Researcher: The target is an HTH arsR-type domain-containing protein from unclassified Candidatus Saccharibacteria, possibly just one domain of it.

Target sequence: MMNVRQVEKIVKGFANRRRIQILMIIENNPGITLYEIAQKAKIRFRNASEHTRKLAEAELIVKKYKAQTVEHRLTDRGRKALKFCRIIE

Starting nanobody, numbered sequentially: QVQLQESGGGLVQPGGSLRLSCAASGSISSALETGWYRQPPGKQREWVATIFDDGSTDYADSVKGRFAISRDNAKNTVYLQMNDLKPEDTAVYYCNAIFRGGGSWGQGTQVTVSS

This is the structural model for those sequences.
Amino acid sequence: MMNVRQVEKIVKGFANRRRIQILMIIENNPGITLYEIAQKAKIRFRNASEHTRKLAEAELIVKKYKAQTVEHRLTDRGRKALKFCRIIE
Amino acid sequence: QVQLQESGGGLVQPGGSLRLSCAASGSISSALETGWYRQPPGKQREWVATIFDDGSTDYADSVKGRFAISRDNAKNTVYLQMNDLKPEDTAVYYCNAIFRGGGSWGQGTQVTVSS
Repeated sequence: MMNVRQVEKIVKGFANRRRIQILMIIENNPGITLYEIAQKAKIRFRNASEHTRKLAEAELIVKKYKAQTVEHRLTDRGRKALKFCRIIE
Repeated sequence: QVQLQESGGGLVQPGGSLRLSCAASGSISSALETGWYRQPPGKQREWVATIFDDGSTDYADSVKGRFAISRDNAKNTVYLQMNDLKPEDTAVYYCNAIFRGGGSWGQGTQVTVSS
């Protein structure tokens, strides 16, 4: 049975063209750092920081804080969100 | 490798104030961002506030107007001033910093807001 509150949280997490771009960047570059995300998306670091926080809060990505790096990877939900986008485009 | 240590937590009454400190073992001025997160009892860690290398700040809606993040580069320390504290602010507070080459978390400091 669909949990509409959970679905709303997920959809709001990727209902933004920059966050969809960032999901695609992470899909193509698993383990990418925040600085690299900002460079590939051609946005300011602060904007990449805000977008990845929103994506992580929606459980579309995970952030792994390691001693020397911060890695970004898609969750299963993040992959499904991109599949949905490709279906409806 | 930059290490972070939080301090300043404690027990405070509703409406009270606390100031948290996050001391870095290395230069905090090289961080692209430094921020505060909190983990309430039985819940996941949630974002609270961020200060960027250019000095600009951002806050979670739940703390806007009550919390203020700041940085003292000479002391290698980031602060979180917490005013008008509420029971729902009770959590372990963690600082983190993101550098070009990586990030770091502190060990956490407990804040308890209770009458």

Modeller: All structures and binding changes here are computed predictions, not laboratory measurements.

Researcher: What's the verdict on Ile98 to Thr with Gly103 to Asn in the nanobody's CDR3? Ile98 grazes the target's Leu34, Phe45 and Val70, and Gly103 its Ala67, Gln68 and Thr69.

Modeller: Favourable: predicted binding improves, and this mutant becomes the template. Thr98 packs against the target's Phe45. Asn103 rests on its Thr69 and hydrogen-bonds to the backbones of Gln68 and Val70. Firmer contacts probably help, though neither substitution can take sole credit.

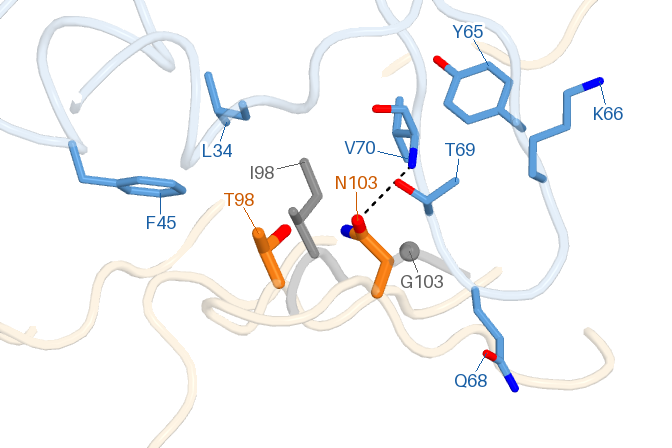
Ile98 to Thr and Gly103 to Asn near the target's Phe45 and Gln68 to Val70, with old side chains gray, new ones orange and target residues blue. These views use one predicted model apiece and draw its polar contacts as dashes; the text follows the consensus of the predictions, so the two can differ.

Researcher: Could you say whether Leu32 to Gly, Asp58 to Lys and Asn103 to Trp are favourable together? Leu32 in CDR1 lies against the target's Tyr35 and Phe45, Asp58 in CDR2 salt-bridges its Arg53 near Glu50, and Asn103 holds its loop.

Modeller: No, predicted binding is far worse, with no reliable placement of the nanobody. Glycine removes hydrophobic packing, lysine could repel the target's Arg53, and tryptophan may crowd the loop.

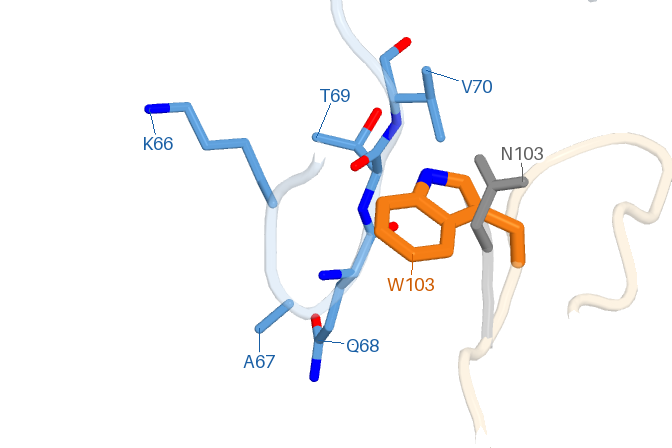
Asn103 to Trp, overlaid on the template's pose, beside target residues Lys66 to Val70.

Researcher: So if I introduce Leu32 to Phe and Arg100 to Val, does binding go down? Both current residues lean on the target's Tyr35.

Modeller: Yes, it drops sharply in the prediction, leaving the docking uncertain. Phenylalanine may be too bulky there, or valine too short to replace arginine along the ring.

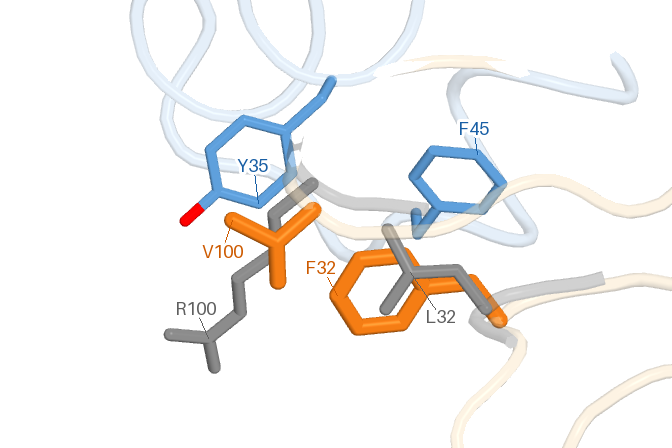
Leu32 to Phe and Arg100 to Val by the target's Tyr35 and Phe45.

Researcher: What's the verdict on Phe52 to Leu with Thr57 to Ser in CDR2? Phe52 sits against the target's Phe45, Arg46 and Ser49, while Thr57 only brushes Arg46 in this template.

Modeller: Unfavourable, with much weaker predicted binding and no dependable pose. I suspect the lost ring, since a flat aromatic face suits packing against arginine, but the substitutions aren't separated.

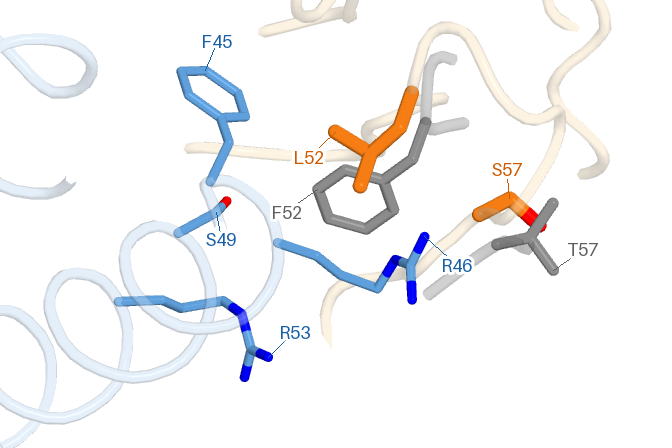
Phe52 to Leu and Thr57 to Ser near the target's Phe45, Arg46 and Ser49.

Researcher: Are Phe52 to Tyr, Phe99 to Trp and Gly102 to Ser favourable? Phe52 covers that same helix, Phe99 has no steady contact, and Gly102 skims the target's Gln68.

Modeller: Yes, predicted binding improves, and this is the new template. Tyr52 keeps the target's Arg46 and Ser49 but leaves Phe45, while Trp99 and Ser102 add no contacts. Packing on its Tyr65 by the nanobody's Arg45 disappears, as do hydrogen bonds to its Lys66 and Val70 backbones. The contacts don't explain the gain.

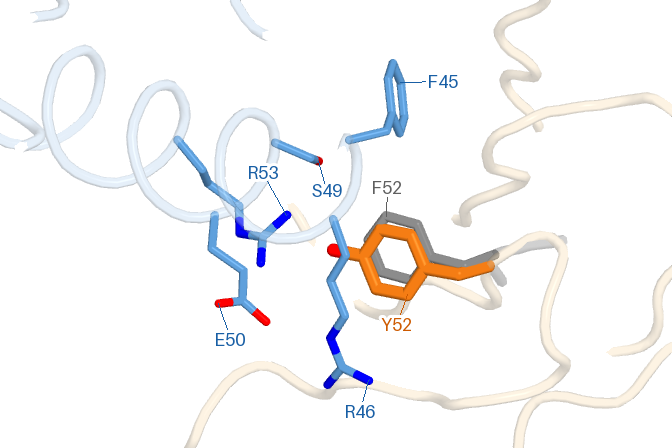
Phe52 to Tyr beside the target's Phe45, Arg46 and Ser49.

Researcher: If I introduce Gly101 to Asn in CDR3, does binding go down? The glycine hardly reaches the target's Gln68 and Thr69.

Modeller: No, it's predicted to go up, so Asn101 joins the template. Its contacts are just as faint, and Tyr52 loses its packing on the target's Ser49. Replacing glycine may steady the loop, but that's an inference.

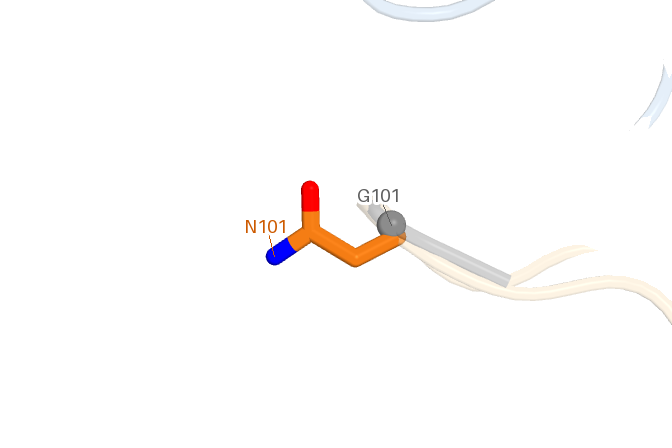
Gly101 to Asn, with no target residue close enough to draw.

Researcher: What's the verdict on Leu32 to Ile alone? Leucine sits against the target's Tyr35 and Phe45.

Modeller: Unfavourable, with weaker predicted binding. Ile32 keeps both rings and adds the target's Leu34, and other small contacts form, but the nanobody's Glu33 and Thr98 come off Phe45. Branching nearer the backbone may disturb the fit around that ring.

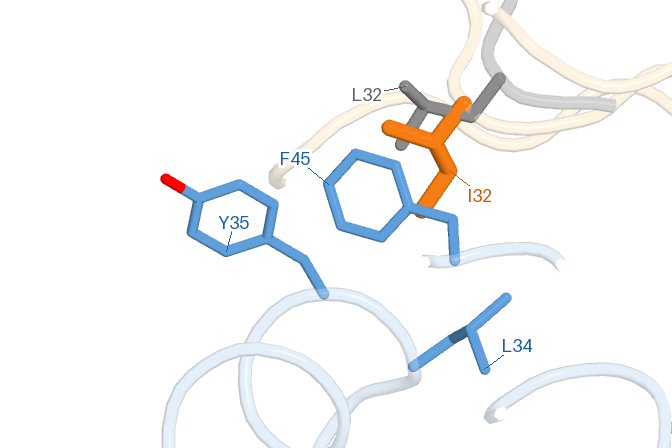
Leu32 to Ile among the target's Leu34, Tyr35 and Phe45.

Researcher: Is combining Leu32 to Val, Tyr52 to Leu and Arg100 to Phe favourable? Leu32 contacts those two rings, Tyr52 rests on the target's Arg46, and Arg100 now both packs against and hydrogen-bonds to its Tyr35.

Modeller: No, it's predicted to be much worse, without a trustworthy binding mode. A shorter side chain at 32, a missing ring at 52 and a lost hydrogen bond donor at 100 could each contribute.

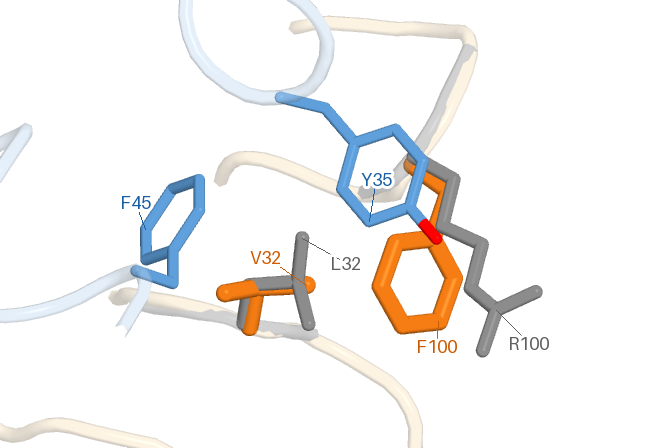
Leu32 to Val and Arg100 to Phe, overlaid on the template's pose, by the target's Tyr35 and Phe45.

Researcher: So if I introduce Glu33 to Tyr in CDR1, does binding go down? Glutamate lies along the target's Phe45 and hydrogen-bonds to its Ser49.

Modeller: Yes, predicted binding falls steeply, and the complex becomes uncertain. This substitution does it alone. A rigid ring probably can't reproduce glutamate's slim stem and hydrogen-bonding tip.

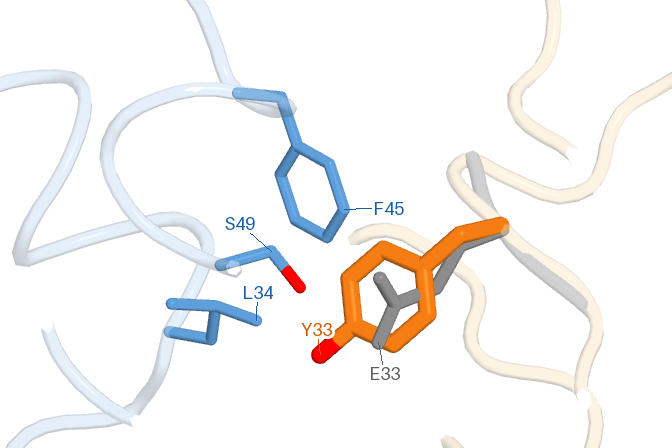
Glu33 to Tyr, overlaid on the template's pose, near the target's Phe45 and Ser49.

Researcher: What's the verdict on Thr57 to Asp? Its backbone currently hydrogen-bonds to the target's Arg46.

Modeller: Neutral. Predicted binding is about the same, so the template keeps threonine. The bond survives, presumably because it doesn't use the side chain. Gln1 gains a hydrogen bond to the target's Gln68 and Tyr52 regains its Ser49, without evident benefit.

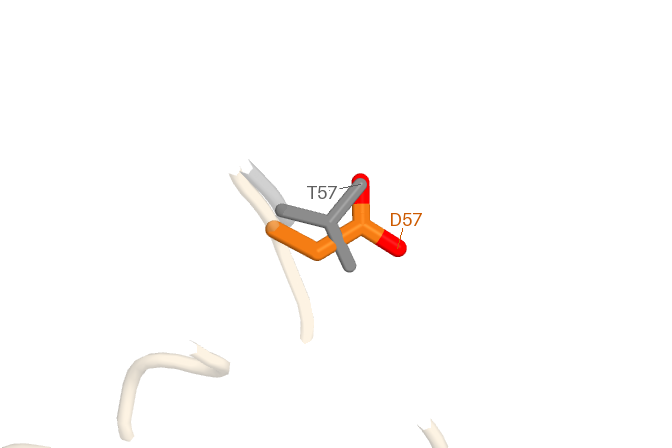
Thr57 to Asp, with no target residue near enough to show.

Researcher: Could you say whether Tyr52 to Phe with Asn96 to Ser is favourable? Tyr52 lies on the target's Arg46, and Asn96 in CDR3 just brushes its Tyr65.

Modeller: No, predicted binding is far weaker. Phe52 contacts the target's Phe45, Arg46 and Ser49, Asn103 picks up its Thr69, and Ser96 has no steady partner. Tyrosine's hydroxyl or Asn96 may matter in ways the contacts don't show.

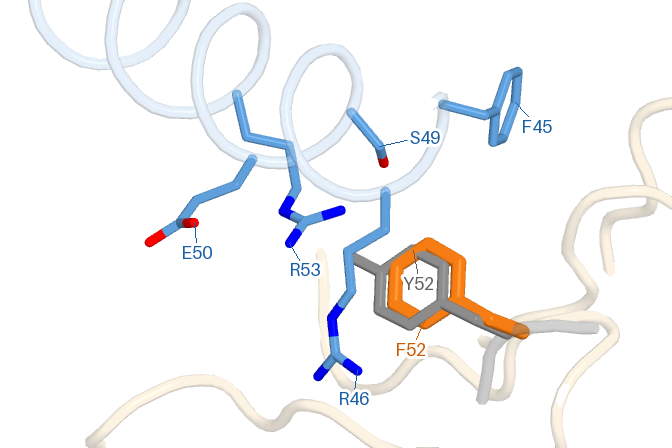
Tyr52 to Phe by the target's Phe45, Arg46 and Ser49.

Researcher: If I introduce Asn103 to Val, does binding go down? Asparagine now packs against the target's Val70 and pairs backbone to backbone with its Gln68.

Modeller: Yes, it drops in the prediction. Val103 keeps both contacts and adds the target's Thr69, and Tyr52 gains a hydrogen bond to its Arg53. That doesn't account for the loss. Perhaps a polar side chain, or asparagine's backbone preferences, suits this loop better.

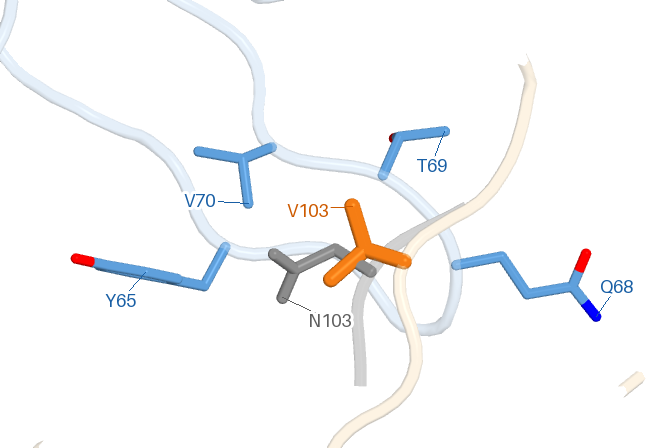
Asn103 to Val beside the target's Gln68, Thr69 and Val70.

Researcher: What's the verdict on reverting Ser102 to Gly? Serine only skims the target's Gln68.

Modeller: Neutral. Predicted binding is essentially unchanged, and serine stays. Glycine skims the same residue, while Thr98 slips off the target's Phe45 and Asp58 eases away from its Glu50. This suggests the earlier triple substitution owed its gain more to Tyr52 or Trp99.

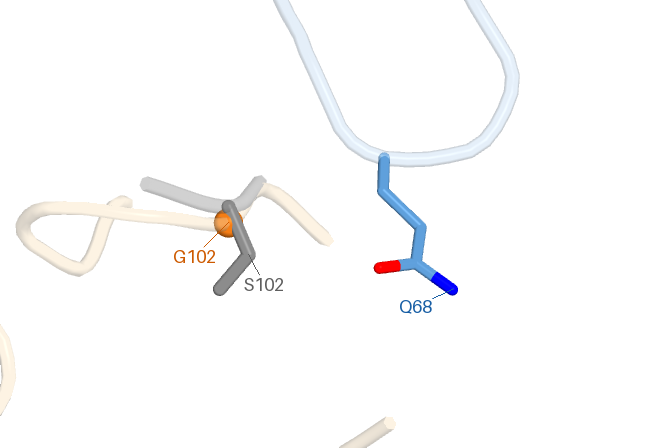
Ser102 to Gly next to the target's Gln68.

Researcher: Are Leu32 to Phe, Arg100 to Pro and Ser102 to Gly favourable together? Leu32 and Arg100 share the target's Tyr35, and Ser102 is by its Gln68.

Modeller: No, predicted binding is far poorer, with no settled pose. Gly102 is tolerated alone, so suspicion falls on the bulkier Phe32 or on proline, which removes arginine's hydrogen bond and constrains CDR3.

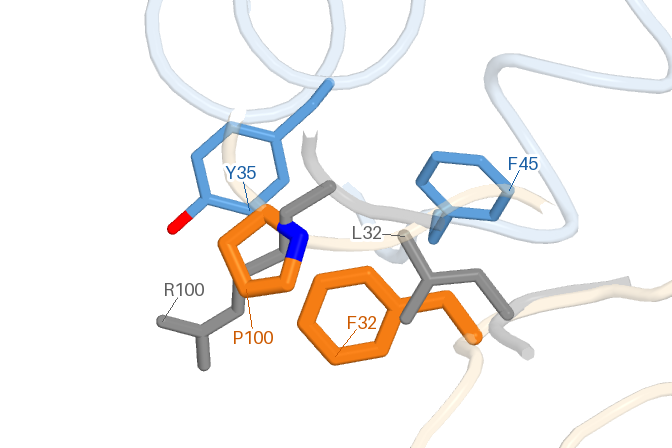
Leu32 to Phe and Arg100 to Pro near the target's Tyr35 and Phe45.

Researcher: So if I introduce Leu32 to Val, Thr57 to Arg and Asp58 to Asn, does binding go down? They currently engage the target's two rings, Arg46 and Arg53, respectively.

Modeller: Yes, heavily in the prediction, and the docking is unreliable. Adding positive charge and removing a salt bridge beside two target arginines is plausibly costly, though Val32 may also hurt.

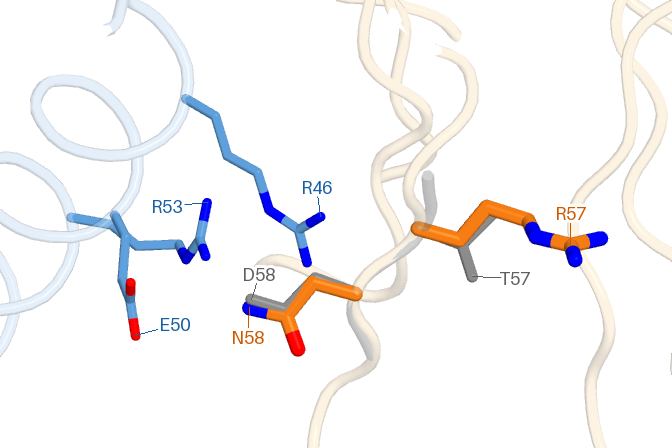
Thr57 to Arg and Asp58 to Asn, overlaid on the template's pose, near the target's Arg46, Glu50 and Arg53.

Researcher: What's the verdict on Tyr52 to Phe, Ser102 to Gly and Asn103 to Gly? Tyr52 meets the target's Arg46, and the other two its Gln68 loop.

Modeller: Unfavourable, with much weaker predicted binding. Phe52 again contacts the target's Phe45, Arg46 and Ser49. Gly102 takes over the backbone bond to Gln68, while Gly103 only grazes the loop. Adjacent glycines may loosen CDR3. Both reversions to Phe52 fare badly, but neither isolates it.

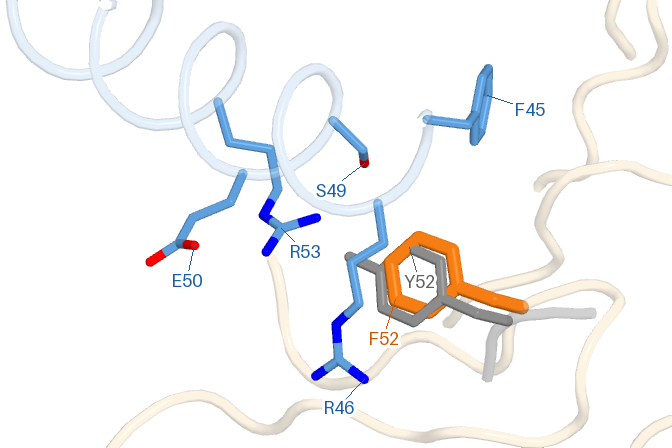
Tyr52 to Phe alongside the target's Phe45, Arg46 and Ser49.

Researcher: Is Glu33 to Met with Thr57 to Tyr favourable? Glu33 engages the target's Phe45 and Ser49, and Thr57's backbone its Arg46.

Modeller: No, predicted binding is far worse, and no convincing complex emerges. Methionine has similar reach but is a poor hydrogen-bond partner for the target's Ser49. The bulk of Tyr57 could contribute too.

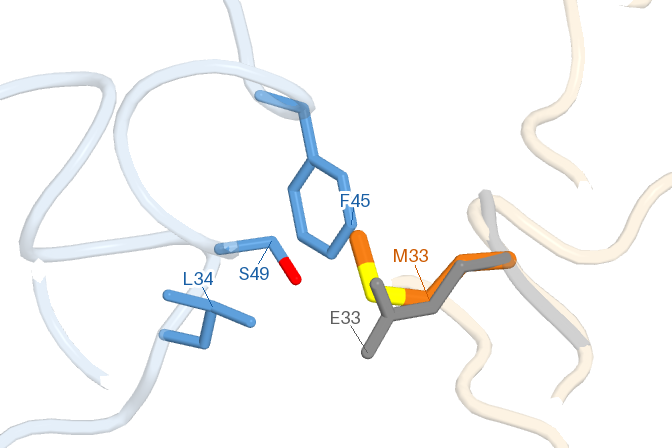
Glu33 to Met, overlaid on the template's pose, by the target's Phe45 and Ser49.

Researcher: If I introduce Glu33 to Gln, Thr50 to Ile and Ser102 to Gln, does binding go down? Glu33 bonds to the target's Ser49, while Thr50 in CDR2 and Ser102 lightly touch its Arg53 and Gln68, respectively.

Modeller: Yes, predicted binding drops greatly, and the pose is unresolved. Glutamine keeps glutamate's shape, so the charge at 33 may matter, but either accompanying substitution could be responsible.

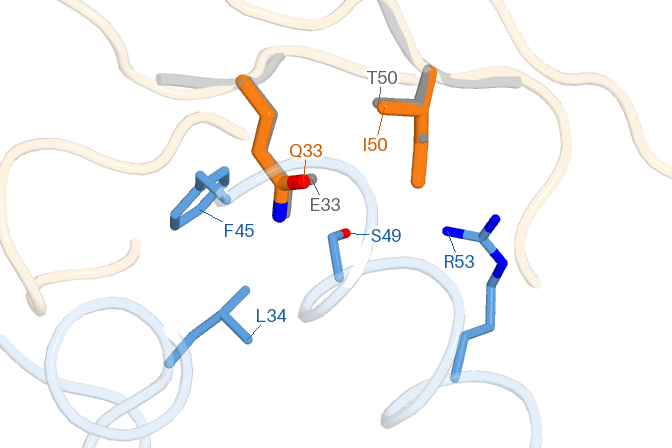
Glu33 to Gln and Thr50 to Ile, overlaid on the template's pose, near the target's Phe45, Ser49 and Arg53.

Researcher: Which design is best overall, and what does this target want?

Modeller: The template carrying Tyr52, Thr98, Trp99, Asn101, Ser102 and Asn103. Its predicted binding is far better than the starting nanobody's, with moderate confidence in the interface.

Final sequence: QVQLQESGGGLVQPGGSLRLSCAASGSISSALETGWYRQPPGKQREWVATIYDDGSTDYADSVKGRFAISRDNAKNTVYLQMNDLKPEDTAVYYCNATWRNSNSWGQGTQVTVSS

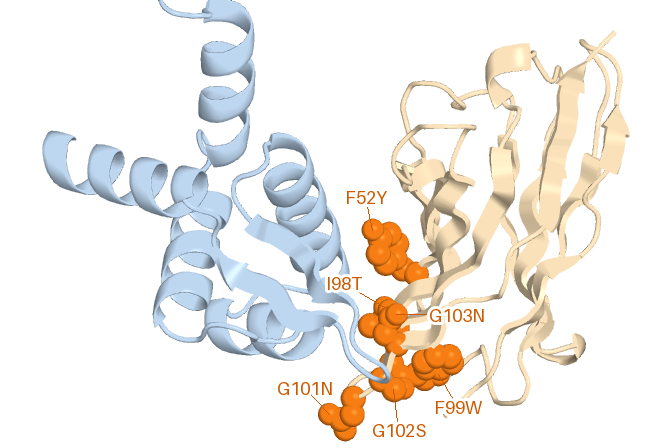
The final complex, with the target pale blue, the nanobody pale orange and side chains that differ from the start as orange spheres.

Modeller: The predictions favour Leu32 against the target's Tyr35 and Phe45, supported by Arg100 on Tyr35 and Thr98 on Phe45, with Glu33 reaching across Phe45 to Ser49. The target's Arg46 takes an aromatic ring at 52, probably best tyrosine, plus hydrogen bonds from Ser56 and the backbone at 57. Its Arg53 pairs with acidic Asp58 and packs against framework Trp47. In CDR3, asparagine is preferred to glycine at 101 and to valine at 103, beside the target's Gln68 and Val70, while framework Trp105 covers its Tyr65.

Aspartate at 57 and glycine at 102 are tolerated. The clearest things to avoid are Ile32, Tyr33 and Val103, each predicted to weaken binding alone. Losing the ring at 52, replacing Arg100 or making CDR2 more positive also looks risky, though that evidence comes only from combined substitutions.